# Tuning a nanobody against a CENP-V/GFA domain protein

The target is a CENP-V/GFA domain-containing protein, possibly just one domain of it. The site is made mostly of loops, with a little strand and helix. Every structure and binding outcome here is a computed prediction, not a measurement.

Target sequence: MMPEFPMSGGCQCGAVRYSAGGLLDNPHVCHCRMCQKATGNFFAALVGVPRAVLTWTRGTPAVFESSAGIERGFCRDCGTPLFYHRRSGGHVSITIGSFDDPGAIPLVSESSRDLAAPQLGQLGHLPFDASMEEEDPEAAARIAASSRQHPDHDTQGWHAPD

Starting nanobody: QVQLAESGGGLVQAGGSLRLSCAASGRTDSLAVMGWFRQAPGKERDFVAGINLLLGKTYYADSVKGRFTITRDNYKNTLYLQMDSLKPEDTAVYYCKGYFKRGGYISGDGVWGQGTLVTVSS

The predicted pose of the binder on its target:
Amino acid sequence: MMPEFPMSGGCQCGAVRYSAGGLLDNPHVCHCRMCQKATGNFFAALVGVPRAVLTWTRGTPAVFESSAGIERGFCRDCGTPLFYHRRSGGHVSITIGSFDDPGAIPLVSESSRDLAAPQLGQLGHLPFDASMEEEDPEAAARIAASSRQHPDHDTQGWHAPD
Amino acid sequence: QVQLAESGGGLVQAGGSLRLSCAASGRTDSLAVMGWFRQAPGKERDFVAGINLLLGKTYYADSVKGRFTITRDNYKNTLYLQMDSLKPEDTAVYYCKGYFKRGGYISGDGVWGQGTLVTVSS
């Protein structure tokens, strides 16, 4: 029932990976425009990891200083947004979607709700399109067989298929 | 309700050693993670070393690996930082940081000590 630590994660291509020895009790969504831009999404879903228990187990993120003293980390090779970090702070806010098991991290709050994308109100009320597996199963199989996405667990010596 | 008090700072020659202590008092059973940070003149506070108190696992910044060792005395509720092979670049105020348990997670508020100055002369 309780989460097991450490929790692992990383970028899509596997060039940058981390180990989190604990999580802050603050998994949340931030709706601000900077978080929207940084993730290319309607919001950023983030959880704090104390710097004292965060290890970069493969590679290191590239960094963009998005405002004075604020760093946003991402994979230089594949672009995956990985963190938000106030340089003087004691923790790093990791993108929940970059964990190997993001479903293990329930949300507890939101910030900047008044800036939220209005399209969020449509979620759960839109019609479903047919899945790729339903419309074109051979294309779906080719995509799966040629995926260059790192598996959702730690690896040694992994490289994407040709 | 936890107070942290650093000690052991001082002046030391390059190549020398120093041991910092961080005494924790109060509700110390509420601590989940502890660590050392440092702030050099004109720079922001930066991570040095940490320990997950539940798992016993230790963590180090690349700049101090192999030279610094973090340990904890569970009976005395004291965190130590053994600093060997000191360099002038290690000159900074060193702060102890504690992070609290909250259920299966860690509280984000934490507590800082007051700091202890380490000066490494060339």

Numbering runs sequentially along each chain, with no antibody scheme. The nanobody's CDR3 lies along the target's Gly22 to Asp25, and its CDR2 sits near target Gly21 and Val53. From the framework, Glu44 and Asp46 form salt bridges with target Arg87 and Arg51, respectively. Each variant is made from, and compared with, the best design so far.

1. In CDR3, Tyr105 rests against the target's Pro3, Leu23 and Asp25. Is Y105R likely to hurt the interaction? Yes, predicted binding weakens. Arginine touches Met2 and Asp25 but gives up Pro3 and Leu23, nonpolar neighbors that probably suit a ring better.

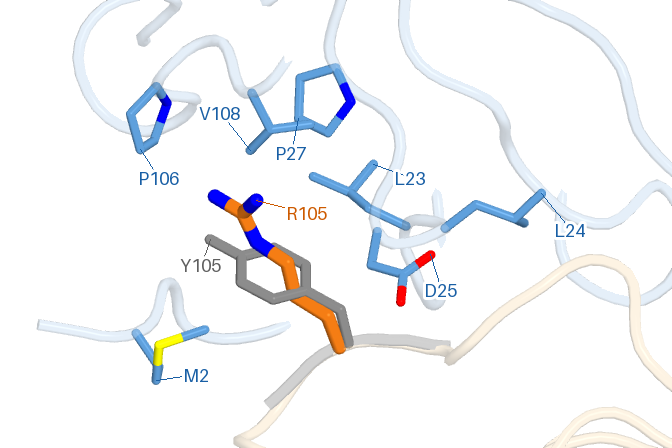
Y105R near target Met2, Leu23 and Asp25, with the old side chain gray, the new one orange and target residues blue. Here and below, any dashes link polar atoms that lie close in one sampled model; the text goes by what most predictions agree on, which may be fewer bonds.

2. Leu55 in CDR2 grazes target Phe5 and Gly21. Is L55Y worth synthesizing for tighter binding? No, it is expected to bind worse. The variant has no reliable pose, perhaps because the ring is too bulky here.

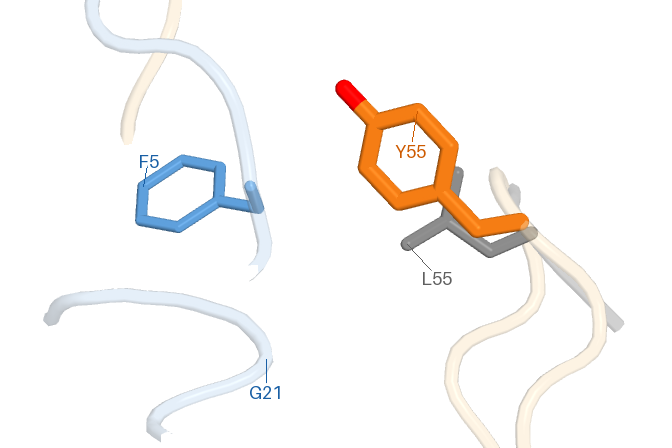
L55Y beside target Phe5 and Gly21.

3. Gly50, also in CDR2, makes only faint contact with target Ala52. Is G50Y an improvement? No, it is a large predicted step backward, with no dependable placement on the target. There may be little room for a side chain.

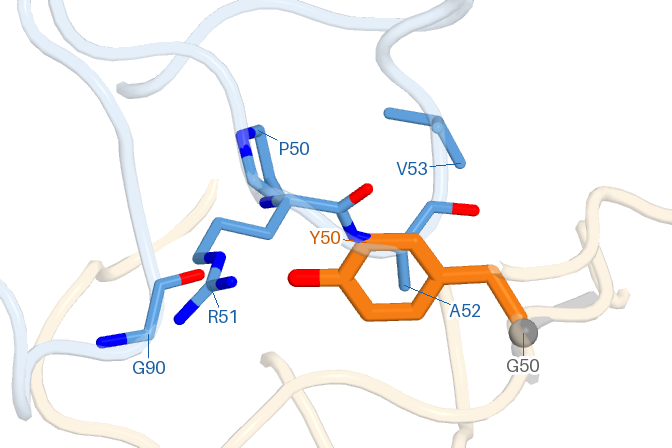
G50Y laid onto the earlier design's pose, near target Arg51, Ala52 and Val53.

4. Asn52 in CDR2 hydrogen-bonds to the backbone of target Gly21. Does N52V harm binding? Yes, according to the prediction. Valine only brushes Val53, and its side chain cannot make that bond, which may contribute.

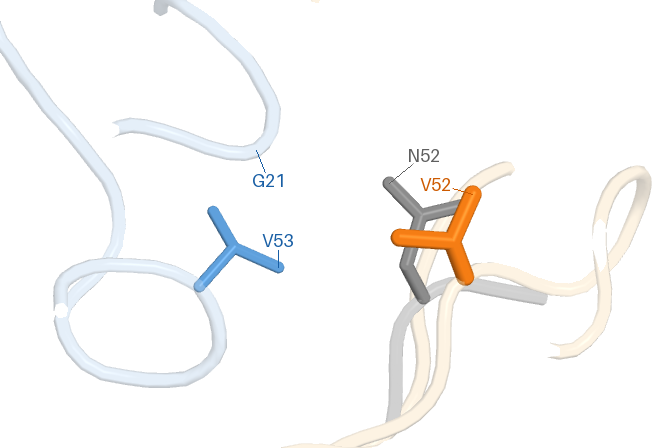
N52V with target Gly21 and Val53.

5. Tyr105 contacts target Pro3, Leu23 and Asp25. Does Y105H merit making? No, modelled binding is weaker and the pose uncertain. Histidine's smaller, more polar ring probably covers this patch less well.

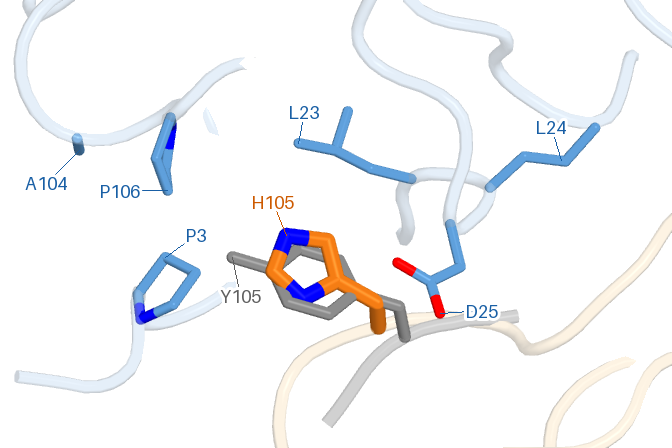
Y105H near target Pro3, Leu23 and Asp25.

6. Gly50 sits just at the edge of contact with target Ala52. Does G50R beat the best design so far? No, it is predicted to be far worse and finds no convincing pose. Two chemically different large residues fare alike, suggesting crowding.

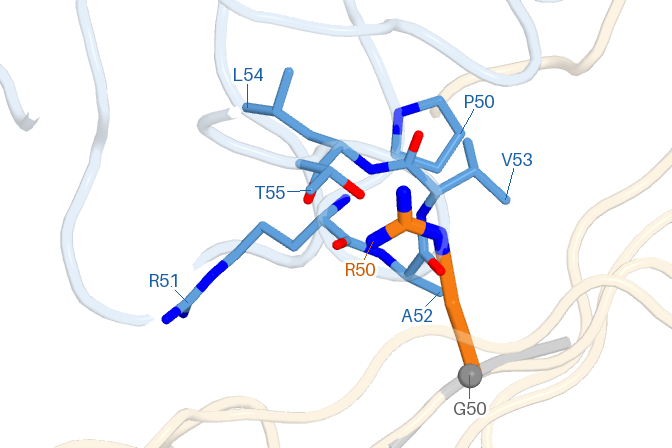
G50R laid onto the earlier design's pose, near target Arg51, Ala52 and Val53.

7. Leu55 lightly touches target Phe5 and Gly21. Would L55T weaken the interaction? No, predicted binding stays about the same, and leucine is kept. Threonine makes no consistent target contact, so this position seems to contribute little and to accept shrinking more readily than growth.

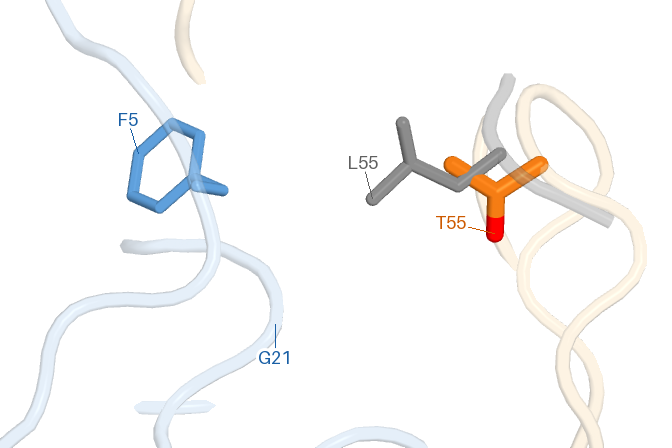
L55T beside target Phe5 and Gly21.

8. Tyr99 in CDR3 leans on target Pro50 and hydrogen-bonds to the Gly90 backbone. Is Y99S a candidate for tighter binding? No, it is expected to bind worse, and its pose is unreliable. Serine keeps a hydroxyl but probably lacks the reach and surface to replace tyrosine.

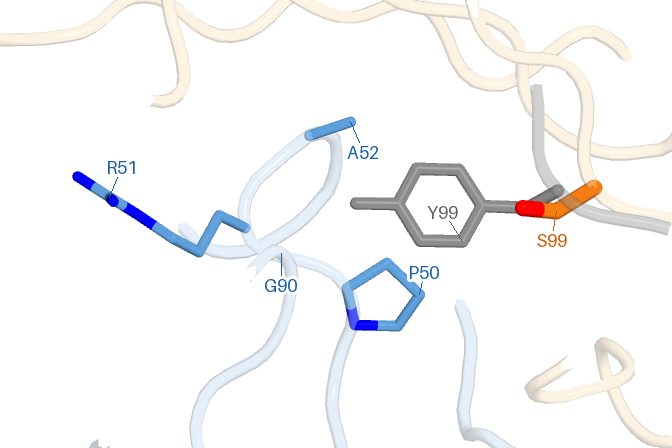
Y99S near target Pro50 and Gly90.

9. Tyr59 in CDR2 presses against target Ala52 and Val53. Is Y59A a step forward? Yes, predicted binding improves, and Y59A is carried forward. The pose shifts, placing alanine against Arg51 and Ala52. Elsewhere, nanobody Val33 leaves Val53, Phe37 leaves Arg51, and Glu44 loses a hydrogen bond to Ser88. Those losses don't explain a gain, but removing the ring may let the nanobody settle more comfortably.

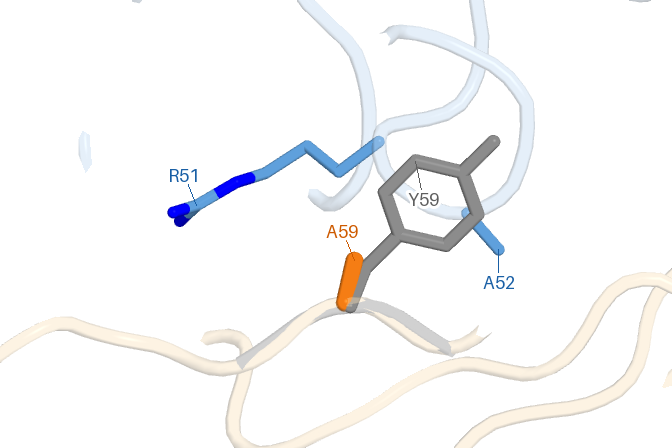
Y59A near target Arg51 and Ala52, with the old binder laid onto the new pose.

10. Asn52 now rests on target Val53. Does N52V hurt in this setting? Yes, predicted binding falls sharply. Valine keeps that contact, and nanobody Lys57 even gains a hydrogen bond to target Thr55, so the contacts leave the drop unexplained. Asparagine may help shape CDR2.

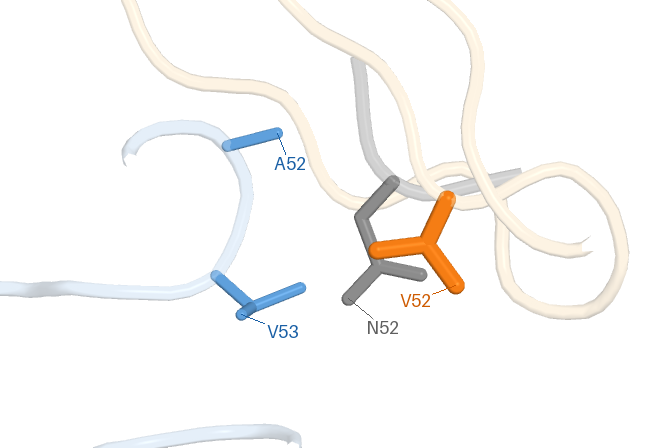
N52V beside target Ala52 and Val53.

11. Ile106 in CDR3 nestles against target Gly22, Leu24 and Pro50, while its backbone hydrogen-bonds to those of Leu23 and Asp25. Is I106T worth synthesizing? No, it is predicted to bind far worse, without a trustworthy pose. Threonine is probably too small and polar for this greasy spot.

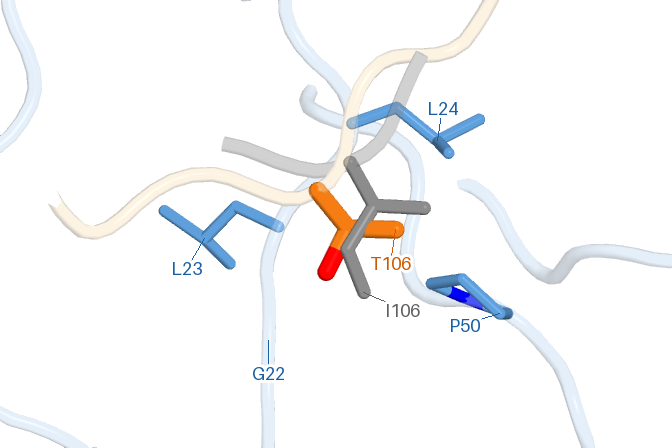
I106T among target Gly22, Leu23, Leu24 and Pro50.

12. In the current pose, Tyr99 only skims target Gly90. Is Y99P an improvement? No, the computed result is much worse, and proline holds no lasting target contact. So light a contact hardly explains this; proline may distort the backbone at the base of CDR3.

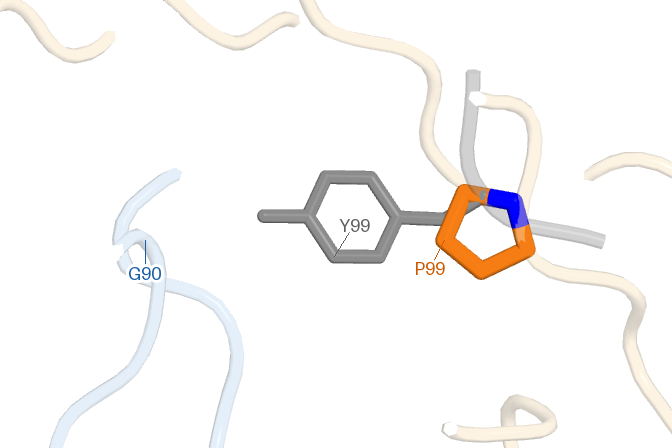
Y99P near target Gly90.

13. Ile106 contacts target Gly22, Leu24 and Pro50 and pairs its backbone with Leu23 and Asp25. Is I106L likely to hurt? No, it is predicted to help, and it joins Y59A. Leucine keeps all those contacts, while nanobody Val33 regains Val53, Phe47 meets Ala52, and Asp46 forms a salt bridge with Arg87. Its different branching may seat the whole nanobody better.

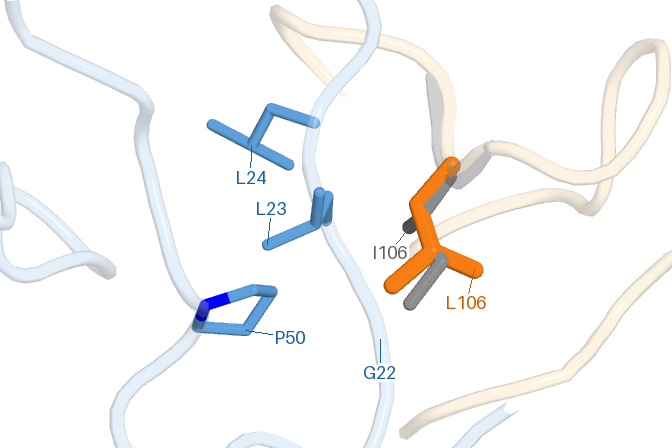
I106L among target Gly22, Leu23, Leu24 and Pro50.

14. Gly104 in CDR3 lies loosely by target Met2, Pro3 and Phe5. Should G104L be made for tighter binding? No, it is expected to bind worse. Leucine reaches Met2, and nanobody Phe37 and Glu44 gain contact with Arg51 and Arg87, respectively. These additions don't account for the decline; the loop may need glycine's flexibility.

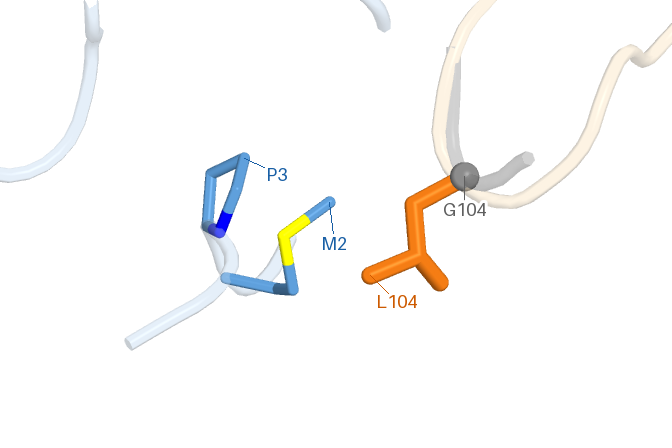
G104L beside target Met2 and Pro3.

15. Arg102 in CDR3 has slight contact with target Asp25. Does R102K improve on the best design so far? No, the two are roughly equal in the prediction, so arginine stays. Lysine forms a salt bridge with Asp25, perhaps offset by nanobody Asp46 losing its bridge to Arg87 and Asn52 leaving Val53.

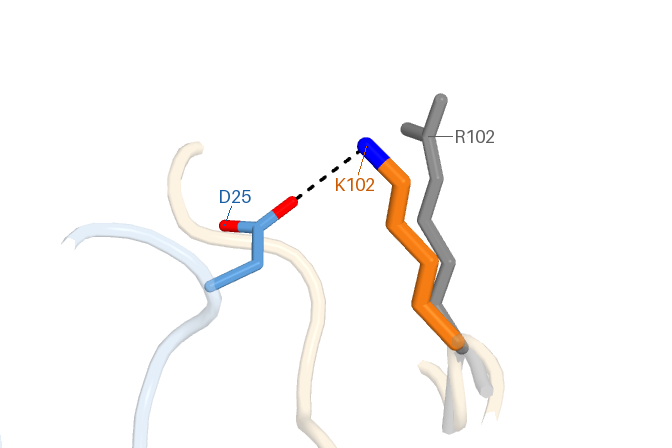
R102K beside target Asp25.

16. Tyr105 now covers target Pro3, Leu23, Leu24 and Asp25. Does Y105R damage the interaction here? Yes, modelled binding weakens. Arginine holds the last three but loses Pro3, and a new backbone hydrogen bond from nanobody Arg45 to Ser88 apparently fails to compensate. Again, tyrosine's broad ring seems the better fit.

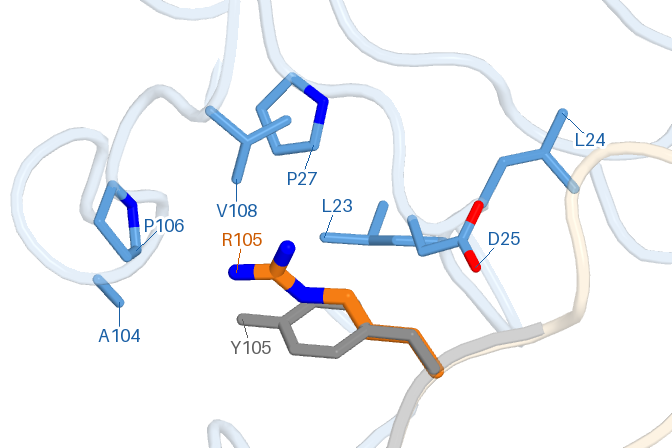
Y105R near target Leu23, Leu24 and Asp25.

17. Ser107 in CDR3 brushes target Leu24 and Asp25. Is S107E worth synthesizing? Yes, it is predicted to bind better and is kept alongside Y59A/I106L. Glutamate only grazes Asp25, a like charge, so the benefit is probably indirect. Nanobody Phe37 gains contact with Arg51 and Glu44 with Arg87, and Asn52 recovers its Gly21 hydrogen bond, though the bridge from Asp46 to Arg87 disappears.

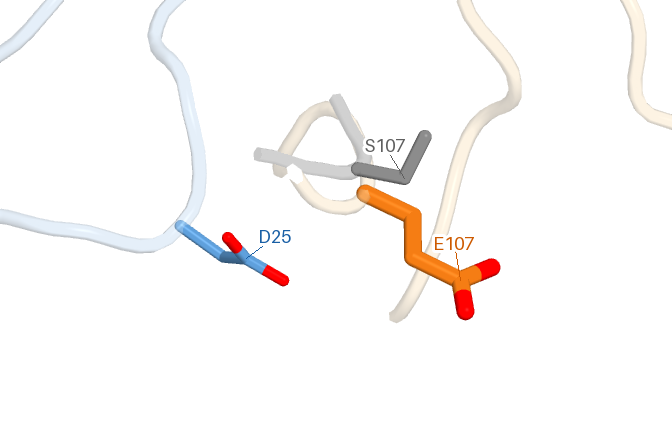
S107E beside target Asp25.

18. Leu106 sits against target Gly22, Leu23, Leu24 and Pro50, with backbone hydrogen bonds to Leu23 and Asp25. Is L106E an advance? No, it is a large predicted setback. The pose shifts, the backbone pairing breaks, and glutamate is left barely reaching Asp25. The framework makes new contacts with target Arg86 and Ser88, but contacts with Val53, Arg51 and Arg87 are lost. This nonpolar spot probably cannot accommodate a charge.

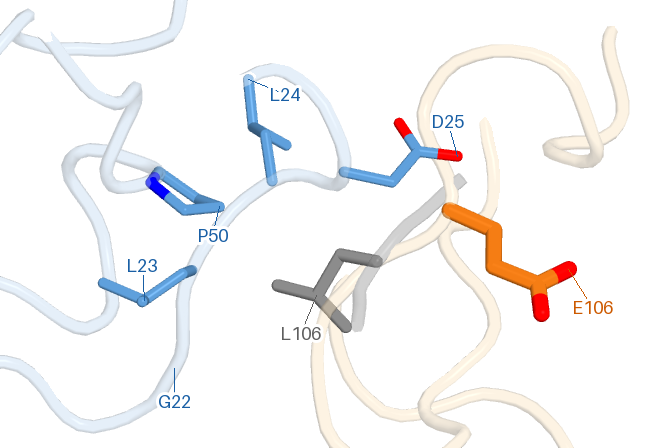
L106E near target Leu23, Leu24, Asp25 and Pro50.

The best design overall is Y59A/I106L/S107E, with a confidently modelled interface and far better predicted binding than the start.

Final nanobody: QVQLAESGGGLVQAGGSLRLSCAASGRTDSLAVMGWFRQAPGKERDFVAGINLLLGKTAYADSVKGRFTITRDNYKNTLYLQMDSLKPEDTAVYYCKGYFKRGGYLEGDGVWGQGTLVTVSS

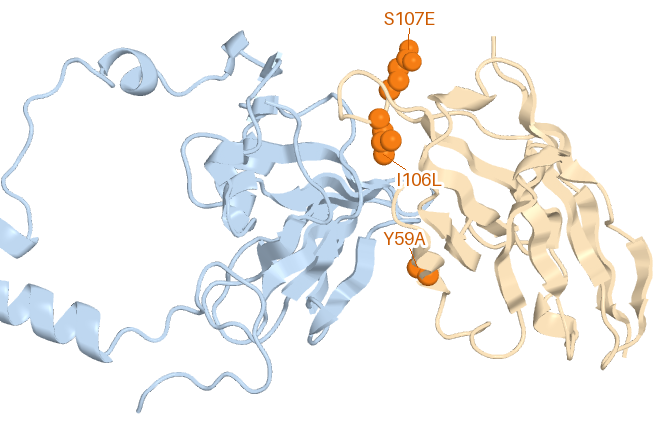
The whole final complex, with the target pale blue, the binder pale orange and side chains that differ from the start as orange spheres.

So what does this target want? The predictions favor a CDR3 anchored by a hydrophobic residue at 106, leucine being the best tried, which contacts target Leu24 and Pro50 while pairing its backbone with Leu23 and Asp25. They favor tyrosine at 105 over the target's Pro3 and Leu23, and tyrosine at 99 reaching Pro50 and Gly90. Glycine is preferred at 104, glutamate helps at 107, and either arginine or lysine serves at 102, near target Asp25.

In CDR2, the predictions favor asparagine at 52 and small residues facing target Ala52: glycine at 50 and alanine at 59. The framework's Phe37 and Phe47 rest on target Arg51, while Glu44 and Asp46 pair with Arg87 and Arg51, though no variant tests these positions. The changes to avoid are polar or charged residues at 106, added bulk at 50, 55 or 104, valine at 52, and trading away the tyrosine at 99 or 105.